Designing a minibinder for a bacterial DUF2249 protein

The target is a bacterial DUF2249 domain-containing protein.

Target sequence: MSDTEQVLDVRNEPPFRRHELIFRTYQALQPGEGFLLVNDHDPKPLYYQFSAEHAGEFTWDYVETGPDVWRVRIGRTAP

Starting minibinder: MSSREKKLFIAIYLYYKFGPGVLDALSIPEEEFFKYAKKVMKERKKSKEEVIEEAKRLYEKLKNNEEFYEFFPV

This is the structural model for those sequences.
Amino acid sequence: MSDTEQVLDVRNEPPFRRHELIFRTYQALQPGEGFLLVNDHDPKPLYYQFSAEHAGEFTWDYVETGPDVWRVRIGRTAP
Amino acid sequence: MSSREKKLFIAIYLYYKFGPGVLDALSIPEEEFFKYAKKVMKERKKSKEEVIEEAKRLYEKLKNNEEFYEFFPV
Repeated sequence: MSDTEQVLDVRNEPPFRRHELIFRTYQALQPGEGFLLVNDHDPKPLYYQFSAEHAGEFTWDYVETGPDVWRVRIGRTAP
Repeated sequence: MSSREKKLFIAIYLYYKFGPGVLDALSIPEEEFFKYAKKVMKERKKSKEEVIEEAKRLYEKLKNNEEFYEFFPV
């Protein structure tokens, strides 16, 4: 089984598509799976949206915190 | 409601559920937020808890709307 983590790089996407791509990718995850979000600024507003909609069901781990590149590992918790 | 007012109203729900970090994340000055929250309670003649519930309903209405990403940019 590959150790390669799914990477979703939204830096070249217009803002309205970034939100859709991120949530579509999240919704496709199996429990225990995750992806690495790559963004050009701090996606903290998105963290609060995940908290409002998926409390207790997601994980959020900053991997790189700017200033130019932000990487956050977003995952779906295992039962 | 204006777009700014919708953002402030939704922030009432998120602030009291998740704490003050919400304001920094949404770029809302603390003074503006509390002034707005007090104004809404007075205008609607409702408790803090009732206004939070109404704000939650607006959040849920807008989260499936294209307008929503303007409040929660990525």

Every structure here is a computed model, and every binding outcome is a prediction drawn from those models rather than a measurement.

Trial 1. What do L26Y, K63E, F68L and F72H do to the starting binder, our first parent? Its L26 grazes target P45, K63 meets target E53, F68 meets target Q49, and F72 covers both P45 and Q49.

Prediction: A large loss, with no reliable placement of the binder. Putting glutamate beside target E53 and replacing both phenylalanines could each contribute. The parent stays.

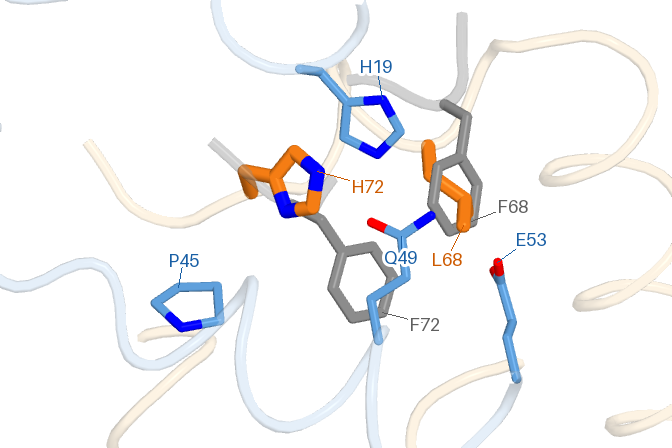
F72H and F68L overlaid on the parent's pose near target H19, P45, Q49 and E53, with old side chains gray, new ones orange and target residues blue. Each close-up shows one of several predicted models, with close polar atoms joined by dashes; the text goes by what most predictions agree on, which may be fewer bonds.

Trial 2. How does the binder respond to F18G and A55G? F18, in helix 1, lies against target Y48, S51 and A52, while A55 has no lasting contact.

Prediction: This is expected to be a much stronger binder, and it becomes the parent. G18 only skims that patch, but binder Y13 and K17 now reach target A52, and binder Y59 hydrogen-bonds to target Q49, though some other contacts lapse. Removing the ring may let the helices settle together, but the two changes are not tested separately.

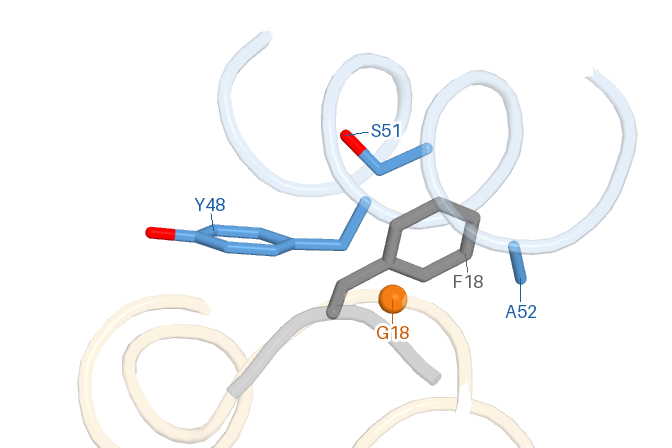
F18G by target Y48, S51 and A52, with the old binder overlaid on the new pose.

Trial 3. What about G21D and E70K? Binder G21, in helix 2, brushes target Y48, and E70 has no regular partner.

Prediction: Binding is expected to be far weaker, so neither is kept. D21 presses against target Y48, where a carboxylate may lose water without gaining a compensating charge.

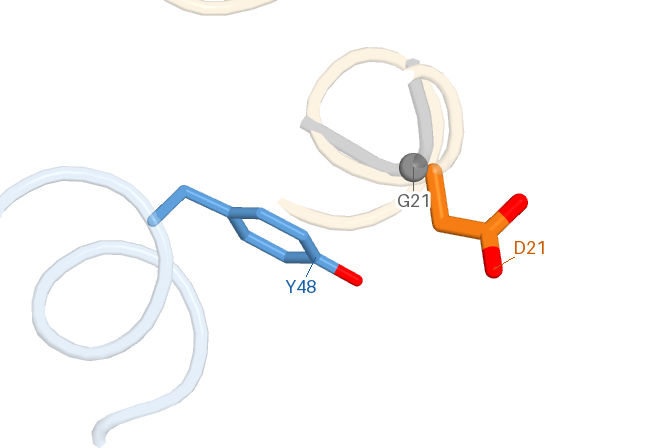
G21D beside target Y48.

Trial 4. What happens with Y13W alone, at a helix 1 position resting on target A52?

Prediction: The variant is predicted to bind more tightly and becomes the parent. W13 spans target A52 and E53, so the larger ring probably helps by covering more of that helix. Binder Y59 also trades its hydrogen bond to target E53 for one to H19, binder P73 meets target P45, and binder K63 loses a salt bridge to E53.

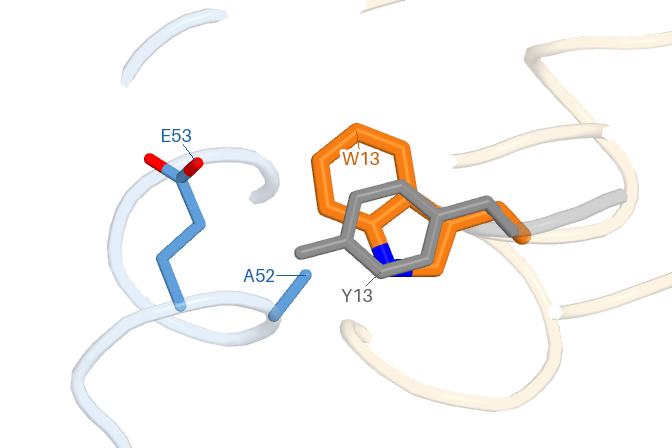
Y13W with target A52 and E53.

Trial 5. What comes of F9L, P29S, R44K and V74I? Only the binder's terminal V74 engages the target, touching H19 and making a backbone hydrogen bond to H41.

Prediction: A predicted gain, and all four changes carry forward. I74 keeps the hydrogen bond and contacts target P15, R18 and H19. Its extra carbon plausibly fills this site better, although the other changes may share the credit.

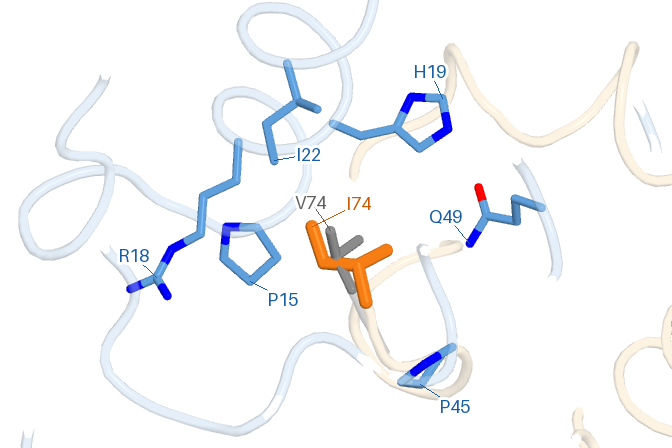
V74I among target P15, R18, H19, I22, P45 and Q49.

Trial 6. Where do G21K and E66M lead? Binder G21 lightly touches target Y48, and E66, in helix 5, leans on target F16.

Prediction: To a large predicted loss, leaving the parent in place. K21 contacts Y48 and M66 stays on F16, but the binder's tail loses contact with target P45 at P73 and target P15 at I74. As with aspartate, a side chain at 21 may crowd Y48.

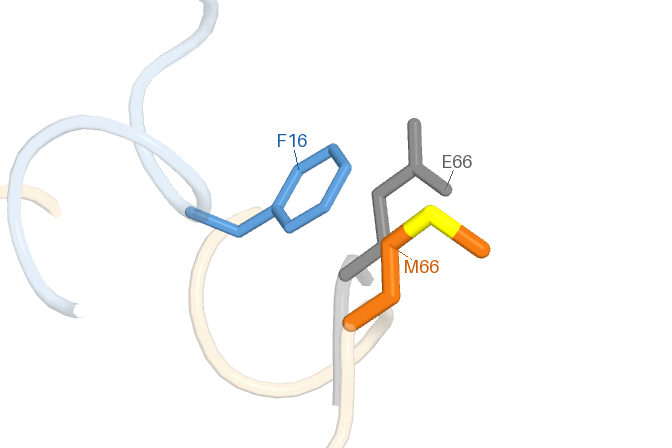
E66M next to target F16.

Trial 7. How do G18E, G21K, E66D and F72D fare? Both binder glycines skim target Y48, with G18 also near S51 and A52. Binder E66 contacts target F16, and F72 grazes target Q49.

Prediction: Far weaker binding is expected, and the set is dropped. The model finds no dependable arrangement. Charged side chains replacing the glycines may obstruct the close approach to the target helix.

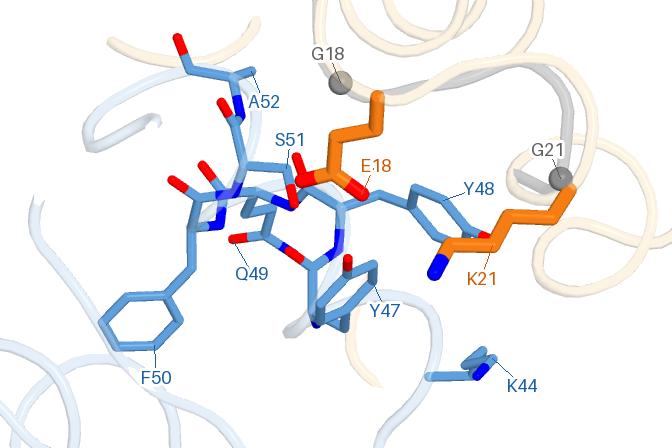
G18E and G21K overlaid on the parent's pose, with target K44 and Y47 through A52.

Trial 8. What follows from L14F, G21A, E60Q and F72E? Binder L14 rests on target Q49, which F72 brushes. G21 skims target Y48, and E60 sits near the target's similarly charged E53.

Prediction: A large loss is predicted, with the binding geometry unresolved, so the parent stands. Any relief of charge repulsion is perhaps outweighed by added bulk or the acid at 72.

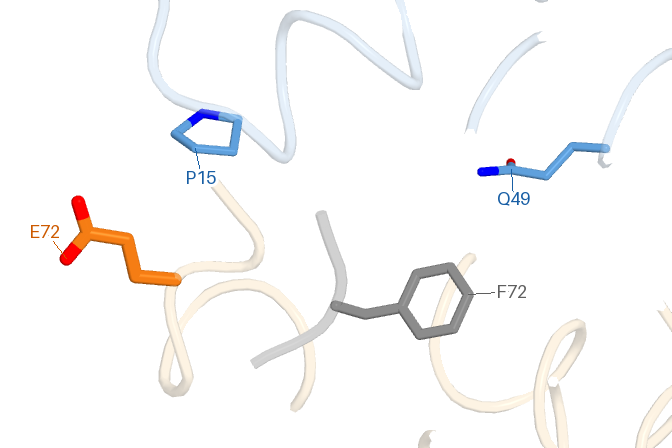
F72E overlaid on the parent's pose near target P15 and Q49.

Trial 9. What is the effect of Y59W and E66K? Binder Y59, in helix 4, hydrogen-bonds to target H19 and Q49, while E66 lies against target F16.

Prediction: This is expected to be a weaker binder and is set aside. W59 still touches H19 and Q49 but hydrogen-bonds to neither, and K66 keeps the F16 contact. The missing tyrosine hydroxyl is a likely cost.

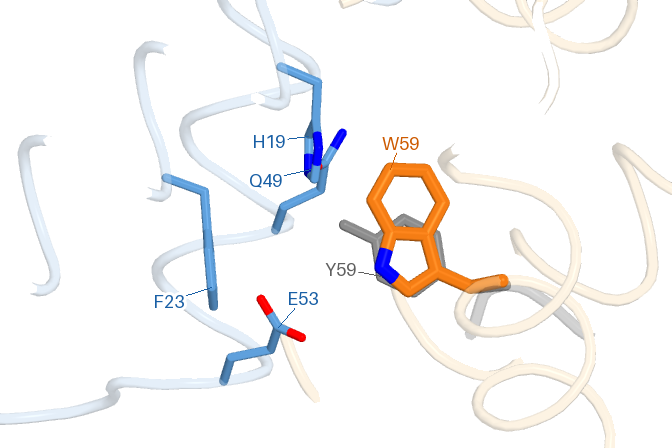
Y59W with target H19, F23, Q49 and E53.

Trial 10. What do V22I and Y69V bring? Binder V22 contacts target Y48. Y69, in helix 5, covers target P15, F16 and H19, hydrogen-bonding to the histidine.

Prediction: Much weaker predicted binding, so both are discarded. I22 adds target P45, but V69 no longer reaches H19, and the binder's P73 and I74 shed contacts. Valine seems too short to stand in for tyrosine, though I22 may also disturb the fit.

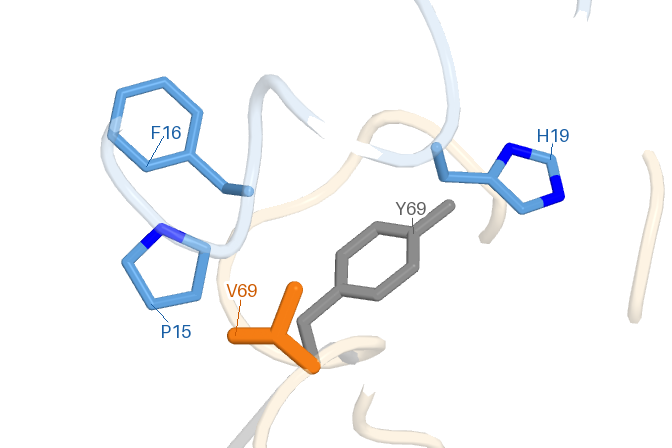
Y69V facing target P15, F16 and H19.

Trial 11. And V22A with P73R? Binder V22 sits against target Y48, and the tail's P73 against target P45.

Prediction: A large predicted loss leaves the parent unchanged. A22 still meets Y48, while R73 swaps the P45 contact for a backbone hydrogen bond to target H41. Binder Y69 no longer rests on target H19. Losing proline's rigidity may rearrange the tail, and alanine offers Y48 less surface.

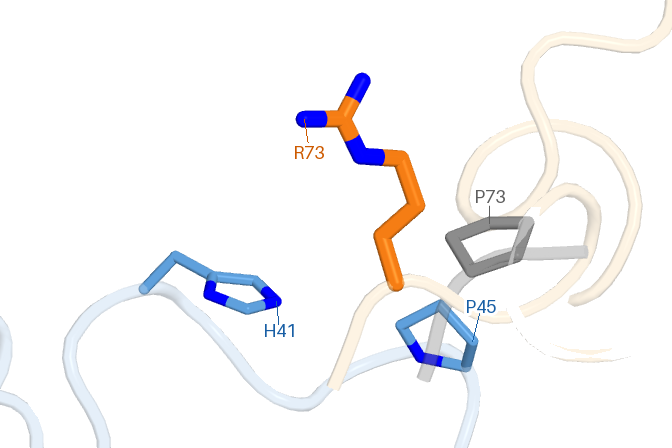
P73R with target H41 and P45.

Trial 12. How do L14T, K17Y, K63T and E66W work together? The original binder residues touch target Q49, A52, H19 and F16, respectively.

Prediction: The variant is expected to bind far more weakly and is not kept. Its position on the target is uncertain, so contacts cannot tell us which change matters.

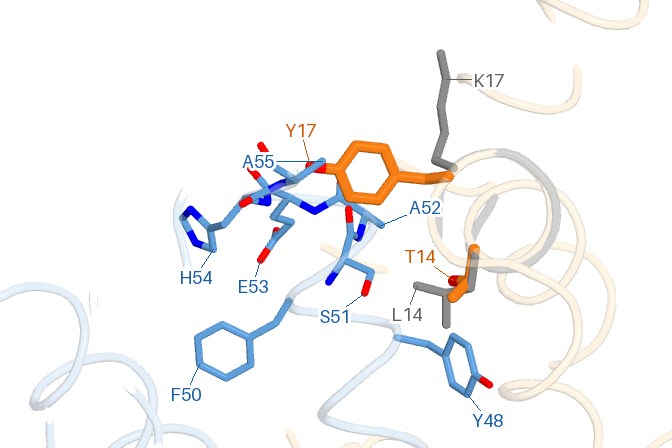
K17Y and L14T overlaid on the parent's pose, with target Y48 and F50 through A55.

Trial 13. What if L14Y accompanies Y59S? Both original binder residues lie against target Q49, and Y59 hydrogen-bonds to it and to target H19.

Prediction: The predicted loss is large, and the parent remains. Y14 contacts target Q49 and A52 and hydrogen-bonds to E53, but S59 has no lasting contact. Serine's hydroxyl apparently cannot reach tyrosine's partners, and the new contacts seem not to compensate.

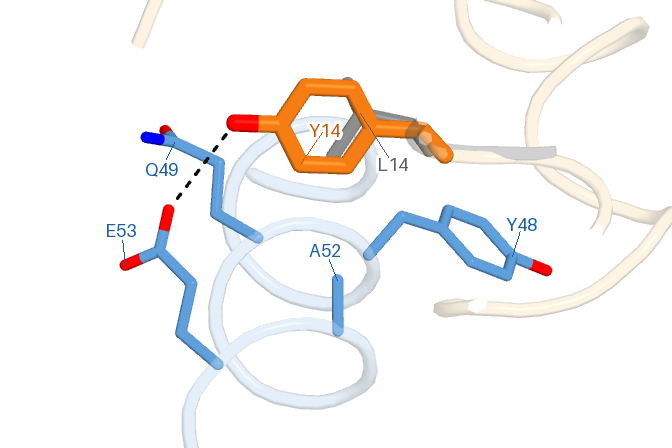
L14Y beside target Y48, Q49, A52 and E53.

Trial 14. What results from L8F, V22G, E49D and E66K? Binder V22 meets target Y48 and E66 meets target F16, while L8 and E49 make no consistent contact.

Prediction: A much weaker binder is expected, and nothing carries forward. K66 stays on F16 and binder D24 gains a salt bridge to target K44, but G22 hardly reaches Y48. Lost hydrophobic contact, or glycine loosening helix 2, could contribute.

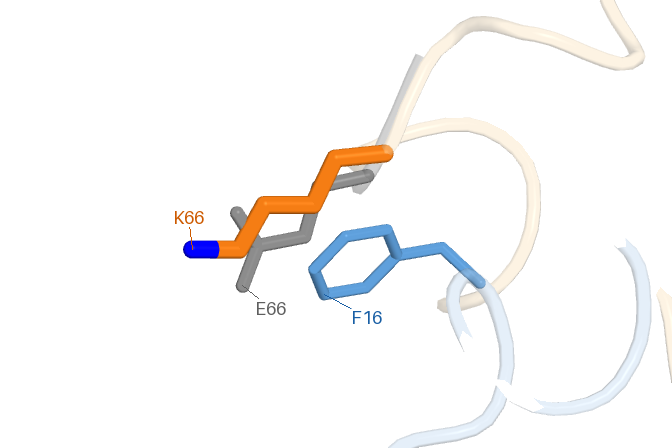
E66K against target F16.

Trial 15. What about L14V, K17S, G21W and I74N? Binder L14 touches target Q49, K17 touches target A52, and G21 grazes target Y48. I74 nestles against target P15, R18 and H19, with a backbone hydrogen bond to H41.

Prediction: Modelled binding falls sharply, no trustworthy complex emerges, and the parent is retained. Tryptophan may be too bulky at 21, and asparagine too polar at 74.

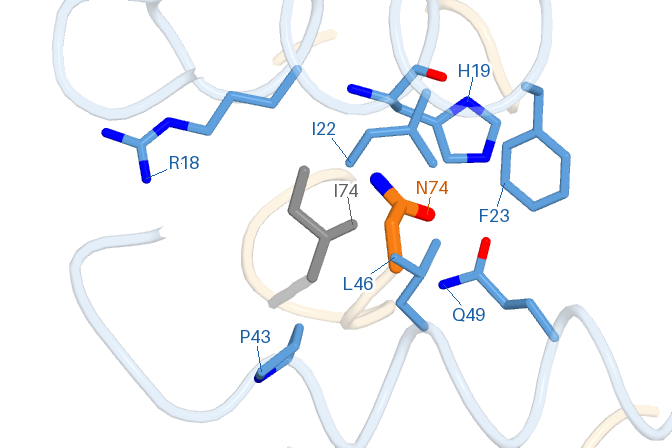
I74N overlaid on the parent's pose among target R18, H19, I22, F23, P43, L46 and Q49.

Trial 16. How does the parent take A25L, E60Q, E66A and Y69L? Its A25 tucks against target K44, P45 and Y48, and E60 lies near target E53. E66 touches target F16, while Y69 spans target P15, F16 and H19.

Prediction: With a large predicted loss, so these are dropped too. The binder cannot be placed with confidence. Leucine might overfill position 25, and it cannot supply Y69's hydrogen bond.

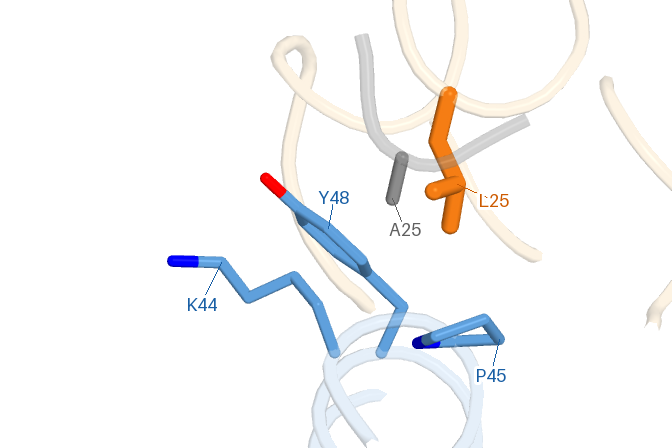
A25L with target K44, P45 and Y48.

Trial 17. What happens with A25G, L26Y, Y69F and F72M? Binder A25 contacts target K44, P45 and Y48, and Y69 covers target P15, F16 and H19. L26 and F72 brush target P45 and Q49, respectively.

Prediction: The variant is predicted to bind much more weakly, and the parent holds. G25 only grazes P45, and Y26 has no stable partner. F69 and M72 touch target H19, but its hydrogen bonds to binder positions 59 and 69 disappear. Those losses and the thinner packing plausibly outweigh new contacts with target K44 and E53.

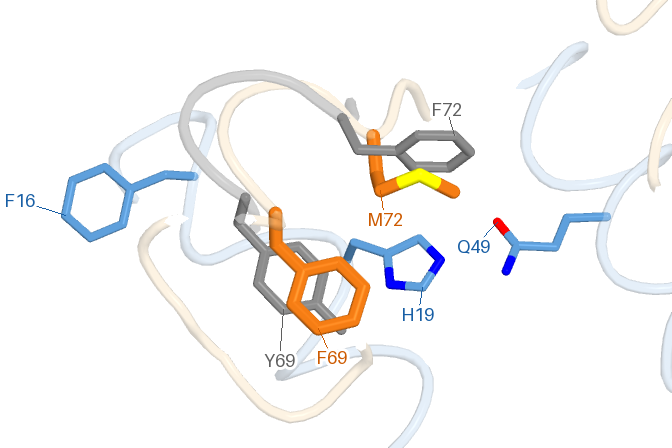
Y69F and F72M near target F16, H19 and Q49, with the old binder overlaid on the new pose.

The best design overall comes from trial 5 and is expected to be a much stronger binder than the start. It carries F9L, Y13W, F18G, P29S, R44K, A55G and V74I.

Final sequence: MSSREKKLLIAIWLYYKGGPGVLDALSISEEEFFKYAKKVMKEKKKSKEEVIEEGKRLYEKLKNNEEFYEFFPI

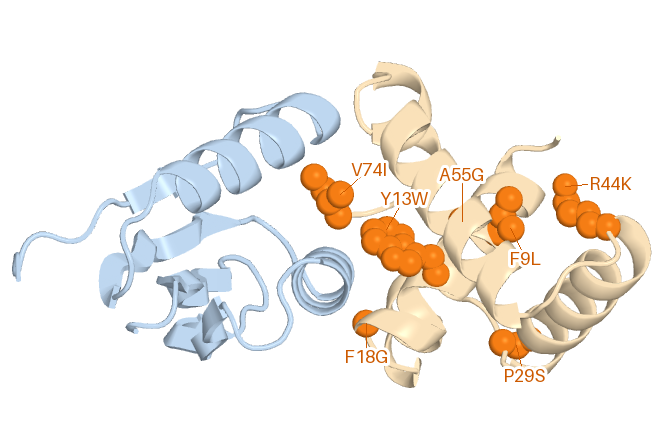
The final complex, with the target pale blue, the binder pale orange and side chains that differ from the start as orange spheres.

Along the target's K44 to E53 stretch, the predictions favor a close fit: glycine at binder positions 18 and 21, valine at 22 and alanine at 25, all around target Y48. Bulk is favored at binder position 13, where tryptophan covers target A52 and E53, with binder L14 and K17 packing alongside. Only Y13W is tested alone, so the other preferences are inferences.

Around target H19, the predictions favor tyrosines at binder positions 59 and 69, which combine reach with hydrogen bonding. They also favor a tail with proline at 73 against target P45 and hydrophobic isoleucine at 74, held by a backbone hydrogen bond to target H41. They disfavor designs that add a side chain at 21, resize 22 or 25, or replace L14, Y59, Y69 or F72, even when new contacts appear elsewhere.